Side-chain replacements in a minibinder for a plasmid stabilization protein

The starting design is a largely helical, 63-residue minibinder with no reliably modelled position on its target, a plasmid stabilization protein from Pseudomonadota.

Target sequence: MTYSLHRGAELDLLEAAKFYRQEGGAKLANRFLNEFERVAKLLVEFPGIGTPAEGRRRVHPLHDFPYSLIYRENGGHIRILVVRGHFRDPGHGESRR

Starting design: SLEEFRAAAEELKKMPPKEARERLRKIIGDSWNGSRLFVILYEDDSDEFAKVRKAYDEVKAEA

Here is the predicted structure of the unmutated complex.
Amino acid sequence: MTYSLHRGAELDLLEAAKFYRQEGGAKLANRFLNEFERVAKLLVEFPGIGTPAEGRRRVHPLHDFPYSLIYRENGGHIRILVVRGHFRDPGHGESRR
Amino acid sequence: SLEEFRAAAEELKKMPPKEARERLRKIIGDSWNGSRLFVILYEDDSDEFAKVRKAYDEVKAEA
Repeated sequence: MTYSLHRGAELDLLEAAKFYRQEGGAKLANRFLNEFERVAKLLVEFPGIGTPAEGRRRVHPLHDFPYSLIYRENGGHIRILVVRGHFRDPGHGESRR
Repeated sequence: SLEEFRAAAEELKKMPPKEARERLRKIIGDSWNGSRLFVILYEDDSDEFAKVRKAYDEVKAEA
């Protein structure tokens, strides 16, 4: 079982990584990316742990960072649609499929 | 580590296009590695990575 990112989620991740690099250097940015990867792999192993949301999506937070992953599961594949900061507009990325 | 992915990006820049695309297919097959490489390739907006970014997008679209 694997995961993939929607292009918008890739851009979300890039934006967040740039923010943390500015705030705490490469070390902080790397810690953010490590936590993203840890949660993405967790969702691959346990797709149902996220909170249900509209459009057959689920939401699961990152630990220690104010971001959540919005994803769908299809046939054992996790598709991450959004990497959303908790300060962002709740509608961010809602059209992504 | 981040430095390991930066070294991979530098190596991809030096490869012939066909070799770079094949290397990228292996990396992108592991989605975690693809995500880290994407961040590295796109956080630096210099032209020296433009061809690698294009190859990345082409391989990603195949998947």

Structures and outcomes alike are computed rather than measured, so every verdict on binding is a prediction from scoring a modelled interface. Each design is made from the current lead, initially the starting design, and compared with it.

Design 1. What does the replacement Y56→I in binder helix 4 do, given that the tyrosine has no assignable partner in the starting design? Prediction: The design is inferior by the score and is set aside. Its placement is also uncertain, so no contact explains the drop.

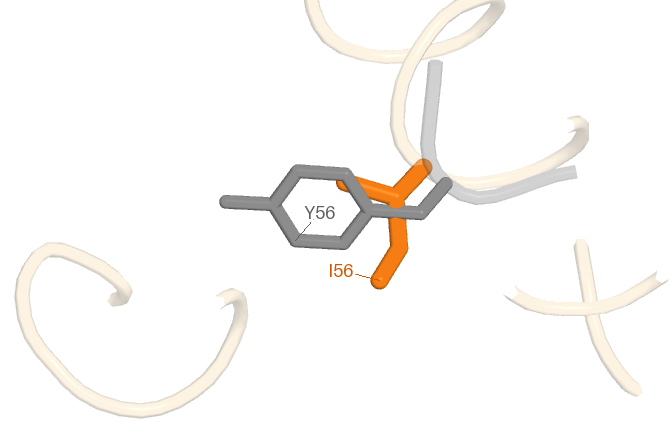
Y56→I with the binders superimposed, the old side chain gray and the new orange; target residues, blue in close-ups, are too distant to be drawn here. Each close-up shows one of several predicted models, with close polar atoms joined by dashes; some don't hold up in repeat predictions, and the text doesn't count them.

Design 2. Binder D57, next along helix 4, likewise has no established contact. How does D57→Y fare? Prediction: The modelled interaction gets weaker, and aspartate stays. A small acidic group becomes a large aromatic one, but without a dependable pose the cause remains open.

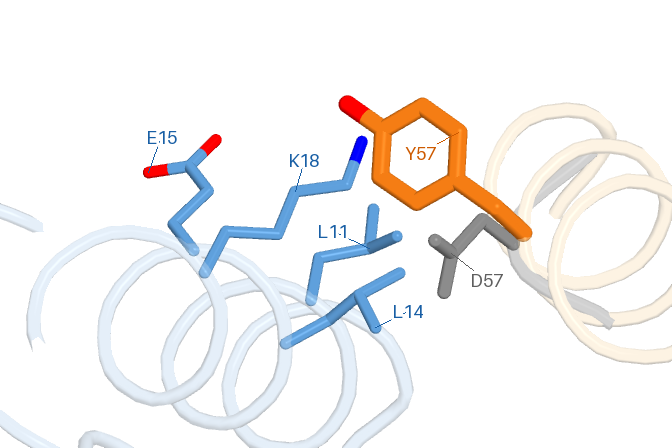
D57→Y, with the old binder laid onto the new pose, beside target L11, L14, E15 and K18.

Design 3. What happens when W32→K in a binder loop is combined with Y56→F, both at positions whose contacts are undefined? Prediction: The score is essentially unchanged, and neither replacement is kept. The complex stays unresolved, and the two changes could be individually neutral or could cancel.

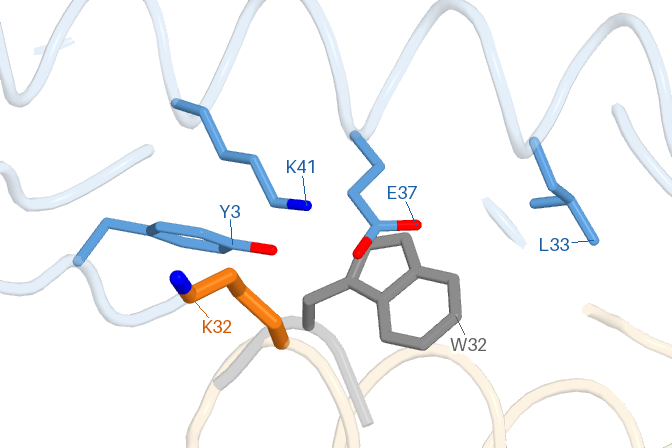
W32→K beside target Y3, L33, E37 and K41.

Design 4. Binder F38 lies in helix 3, with no partners that can be named. What follows from introducing a positive charge with F38→R? Prediction: The replacement is predicted to impair binding, so phenylalanine remains. Neither design is placed firmly enough to show why.

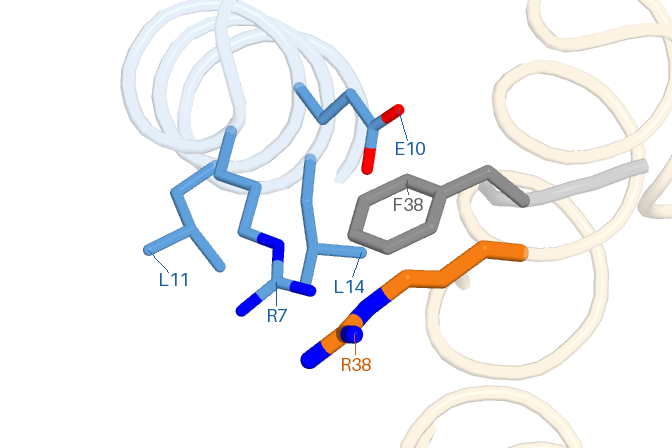
F38→R beside target R7, E10, L11 and L14.

Design 5. How do R36→M and Y42→E perform together, at two helix 3 positions with undetermined contacts? Prediction: This pair is inferior by the score and is dropped. It makes the binder more negative, but the pose remains doubtful and neither change can be singled out.

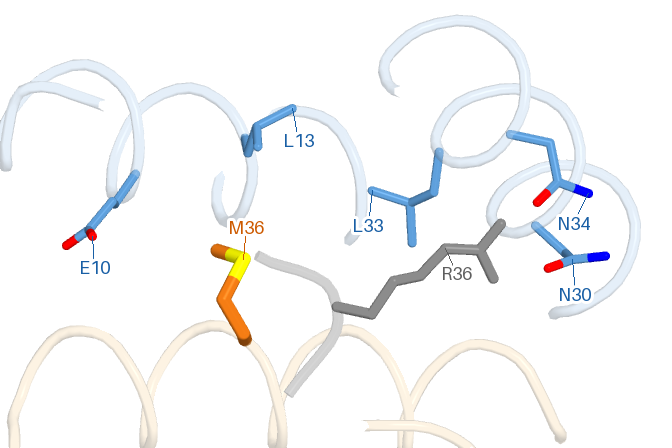
R36→M beside target E10, L13, N30, L33 and N34.

Design 6. What comes of pairing G29→K in helix 2 with Y42→W in helix 3, again without known contacts for the old residues? Prediction: The modelled interaction gets stronger, and this design becomes the current lead. The binder now has a defined position, with W42 against target L14 and K29 making no consistent target contact. The larger ring may help by covering a nonpolar side chain, although this comparison cannot divide the credit.

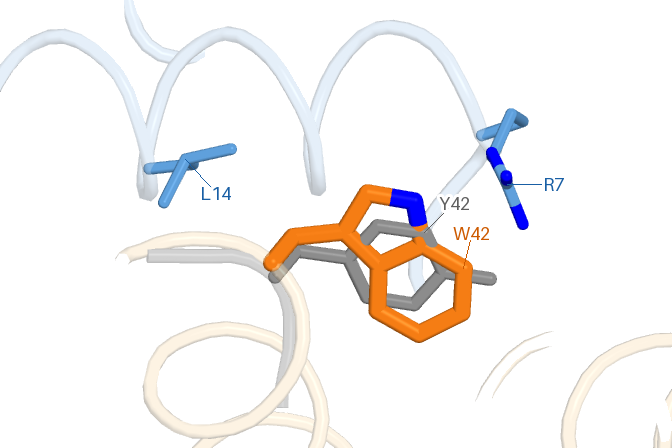
Y42→W beside target R7 and L14.

Design 7. In the current lead, binder Y56 forms a hydrogen bond to target E10. What is the effect of Y56→L? Prediction: The design is far inferior by the score, and tyrosine stays. The binder can no longer be placed reliably. Leucine has neither the ring nor the hydroxyl, so losing the bond to E10 probably contributes.

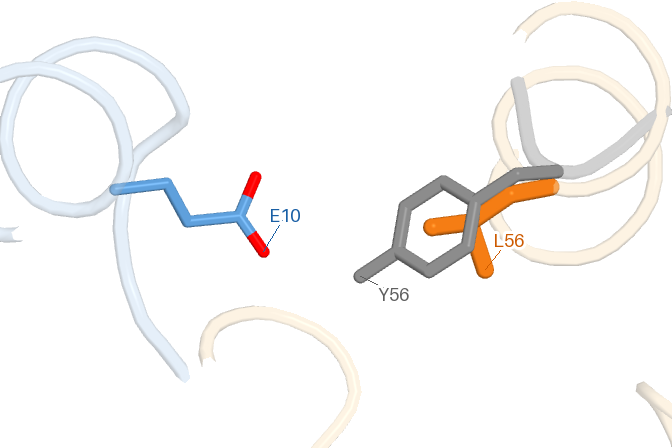
Y56→L, laid onto the earlier design's pose, beside target E10.

Design 8. Binder F38 nestles among target R7, E10, L11 and L14. How does F38→M compare? Prediction: Modelled binding weakens and the pose becomes uncertain, so the current lead stands. Methionine is also nonpolar, but its flexible chain may fill this site less well than a flat ring.

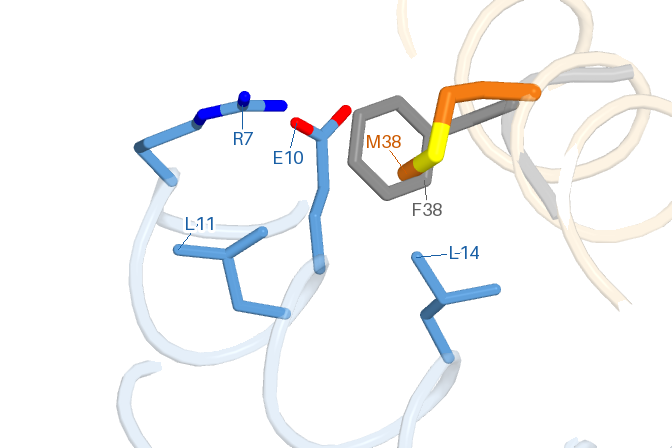
F38→M beside target R7, E10, L11 and L14.

Design 9. Binder D57 forms a salt bridge with target R7. What does D57→L bring? Prediction: It is predicted to impair binding and is not kept. No trustworthy pose emerges, but leucine cannot pair with a positive charge, which suggests that the salt bridge matters.

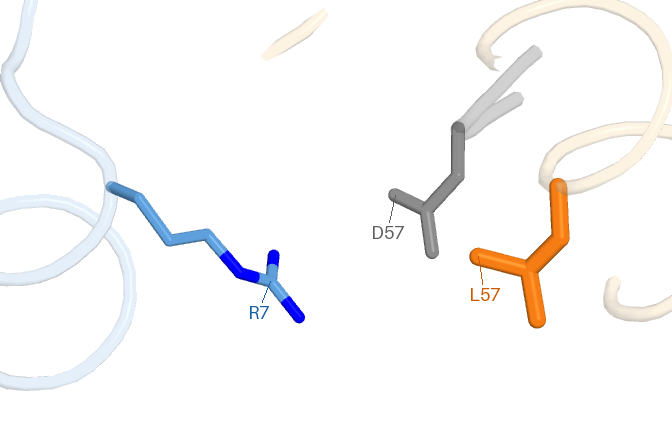
D57→L beside target R7.

Design 10. What if F38→Y adds a hydroxyl to the ring that contacts target R7, E10, L11 and L14? Prediction: By the score, tyrosine is inferior, and phenylalanine remains. The new contacts cannot be assigned. A hydroxyl may be hard to accommodate beside the target's leucines, for want of room or a bonding partner.

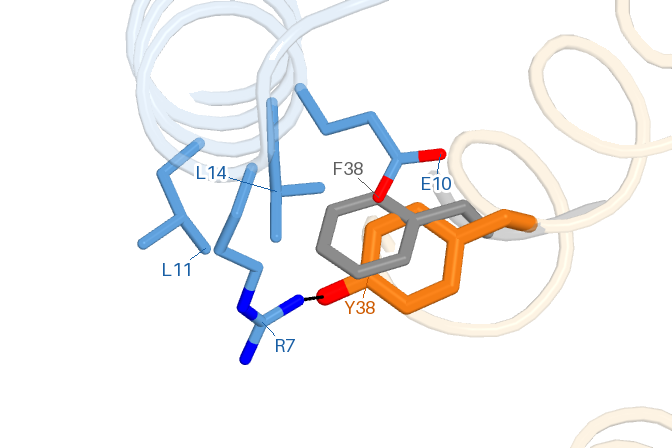
F38→Y beside target R7, E10, L11 and L14.

Design 11. The binder's loop residue W32 rests against target Y3 and E37. How does W32→Q fare? Prediction: The replacement is predicted to improve binding and joins the current lead. Q32 still lies against target E37 and forms a hydrogen bond to target K41. A polar amide plausibly suits these charged neighbours better than a bulky indole.

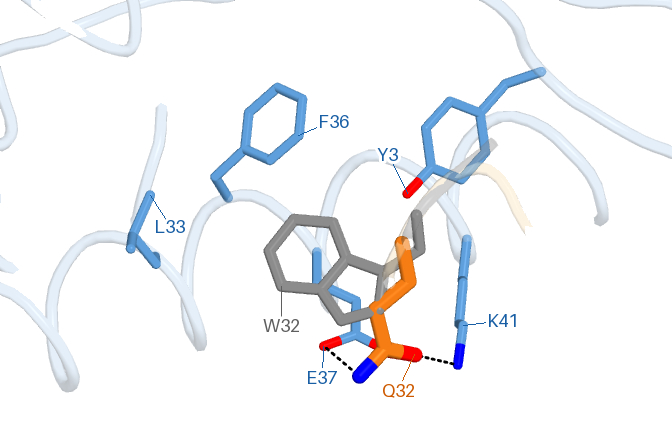
W32→Q beside target Y3, L33, F36, E37 and K41.

Design 12. Binder F38 still sits against target R7, E10, L11 and L14. What results from F38→E? Prediction: The modelled interaction gets much weaker, and the replacement is discarded. The binder loses its defined placement. Although glutamate could in principle pair with target R7, it likely sacrifices nonpolar packing and brings a like charge near target E10.

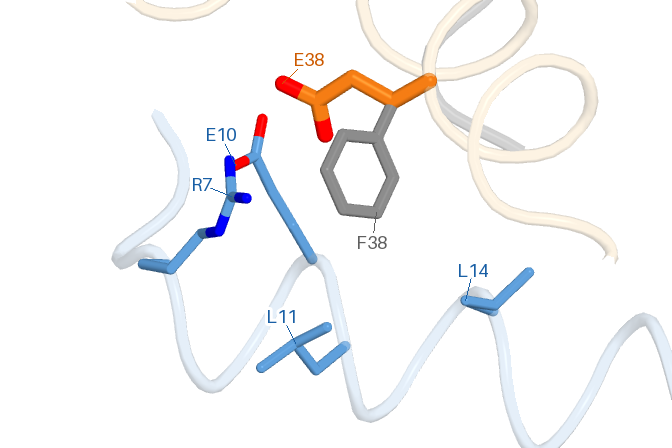
F38→E, laid onto the earlier design's pose, beside target R7, E10, L11 and L14.

Design 13. Binder W42 now only grazes target R7 and L14. What happens when W42→Y restores the starting residue? Prediction: The design is inferior by the score, so tryptophan stays. Y42 nevertheless forms a hydrogen bond to target R7 and lies against L14. The comparison isolates a preference for tryptophan, but the contacts do not explain it.

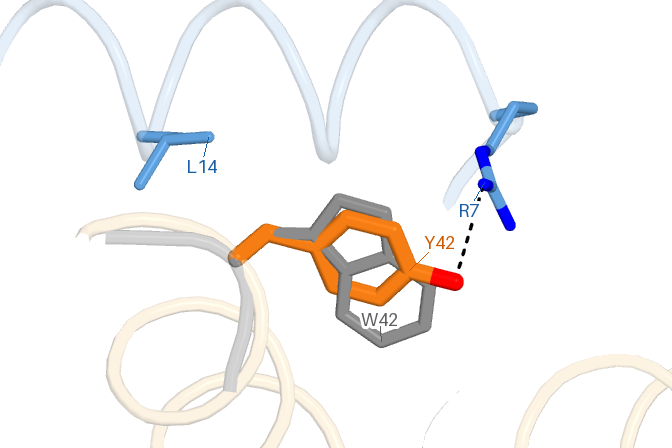
W42→Y beside target R7 and L14.

Design 14. Binder S1, at the chain's tip, brushes target N30, while S31 in helix 2 rests on target Y3 and forms a hydrogen bond to its backbone. What do S1→V and S31→Y do together? Prediction: They are predicted to impair binding, and both are dropped. Neither new residue keeps a steady hold on the target, and binder L2 loses its backbone hydrogen bond and packing with target N30. These losses may account for the result, though neither replacement is tested alone.

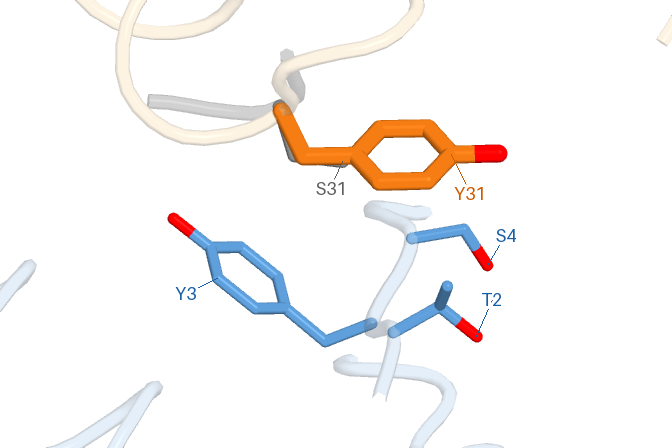
S31→Y beside target T2, Y3 and S4.

Design 15. Binder S35 in helix 3 makes only glancing contact with target L5 and L13. What is the effect of S35→F? Prediction: The design is far superior by the score and becomes the current lead. F35 settles against target L13, L33, F36 and E37. Binder S31 loses its hydrogen bond and packing with target Y3, and Q32 no longer lies against target E37. Burying a ring in this largely hydrophobic patch apparently outweighs those losses.

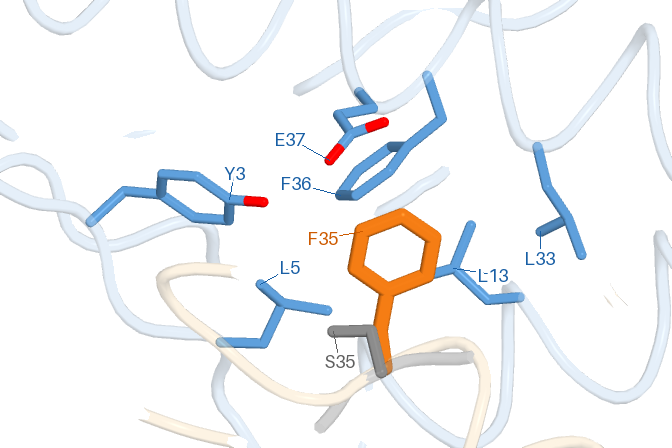
S35→F beside target Y3, L5, L13, L33, F36 and E37.

Design 16. With F35 in place, binder F38 continues to contact target R7, E10, L11 and L14. How does F38→M perform in this setting? Prediction: The modelled interaction gets much weaker, and phenylalanine stays. M38 reaches target E10 and L14 but loses the packing with R7 and L11. Binder W42 gains packing against target L14, while binder Y56 loses its hydrogen bond to E10. The ring probably both fills its own site and helps align neighbouring contacts.

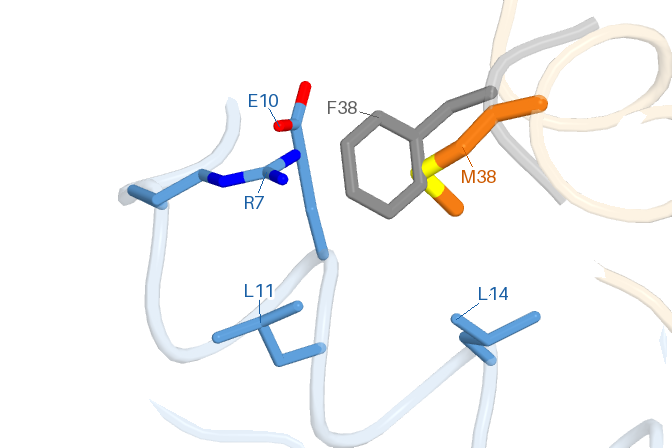
F38→M in the F35 background, beside target R7, E10, L11 and L14.

The best overall is design 15, which carries G29→K, W32→Q, S35→F and Y42→W. It is far superior to the starting design by the score, and its interface is modelled with confidence.

Final design: SLEEFRAAAEELKKMPPKEARERLRKIIKDSQNGFRLFVILWEDDSDEFAKVRKAYDEVKAEA

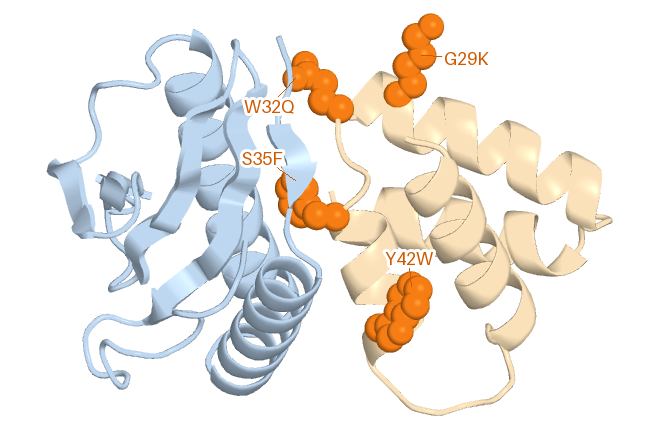
The whole final complex, with the target pale blue, the binder pale orange and the side chains that differ from the start as orange spheres.

For this target, the predictions favor an aromatic centre on binder helix 3. F35 covers the patch around target L13, L33 and F36, while F38 sits among target R7, E10, L11 and L14, with binder V39 also against L14. Tryptophan is preferred to tyrosine at binder position 42, and glutamine to tryptophan at 32. K29 has no demonstrated benefit of its own.

Around that centre, the favored design supplies complementary polar groups. On binder helix 4, Y56 forms a hydrogen bond to target E10, K60 pairs with the same glutamate, and D57 pairs with target R7. Binder R36 engages target N34 and E37, and binder L2 and E3 form hydrogen bonds to target N30, though these contacts are not tested individually. The predictions argue against leaving a small serine at binder position 35, exchanging F38 for a charged, flexible or hydroxyl-bearing side chain, or replacing Y56 or D57 with leucine.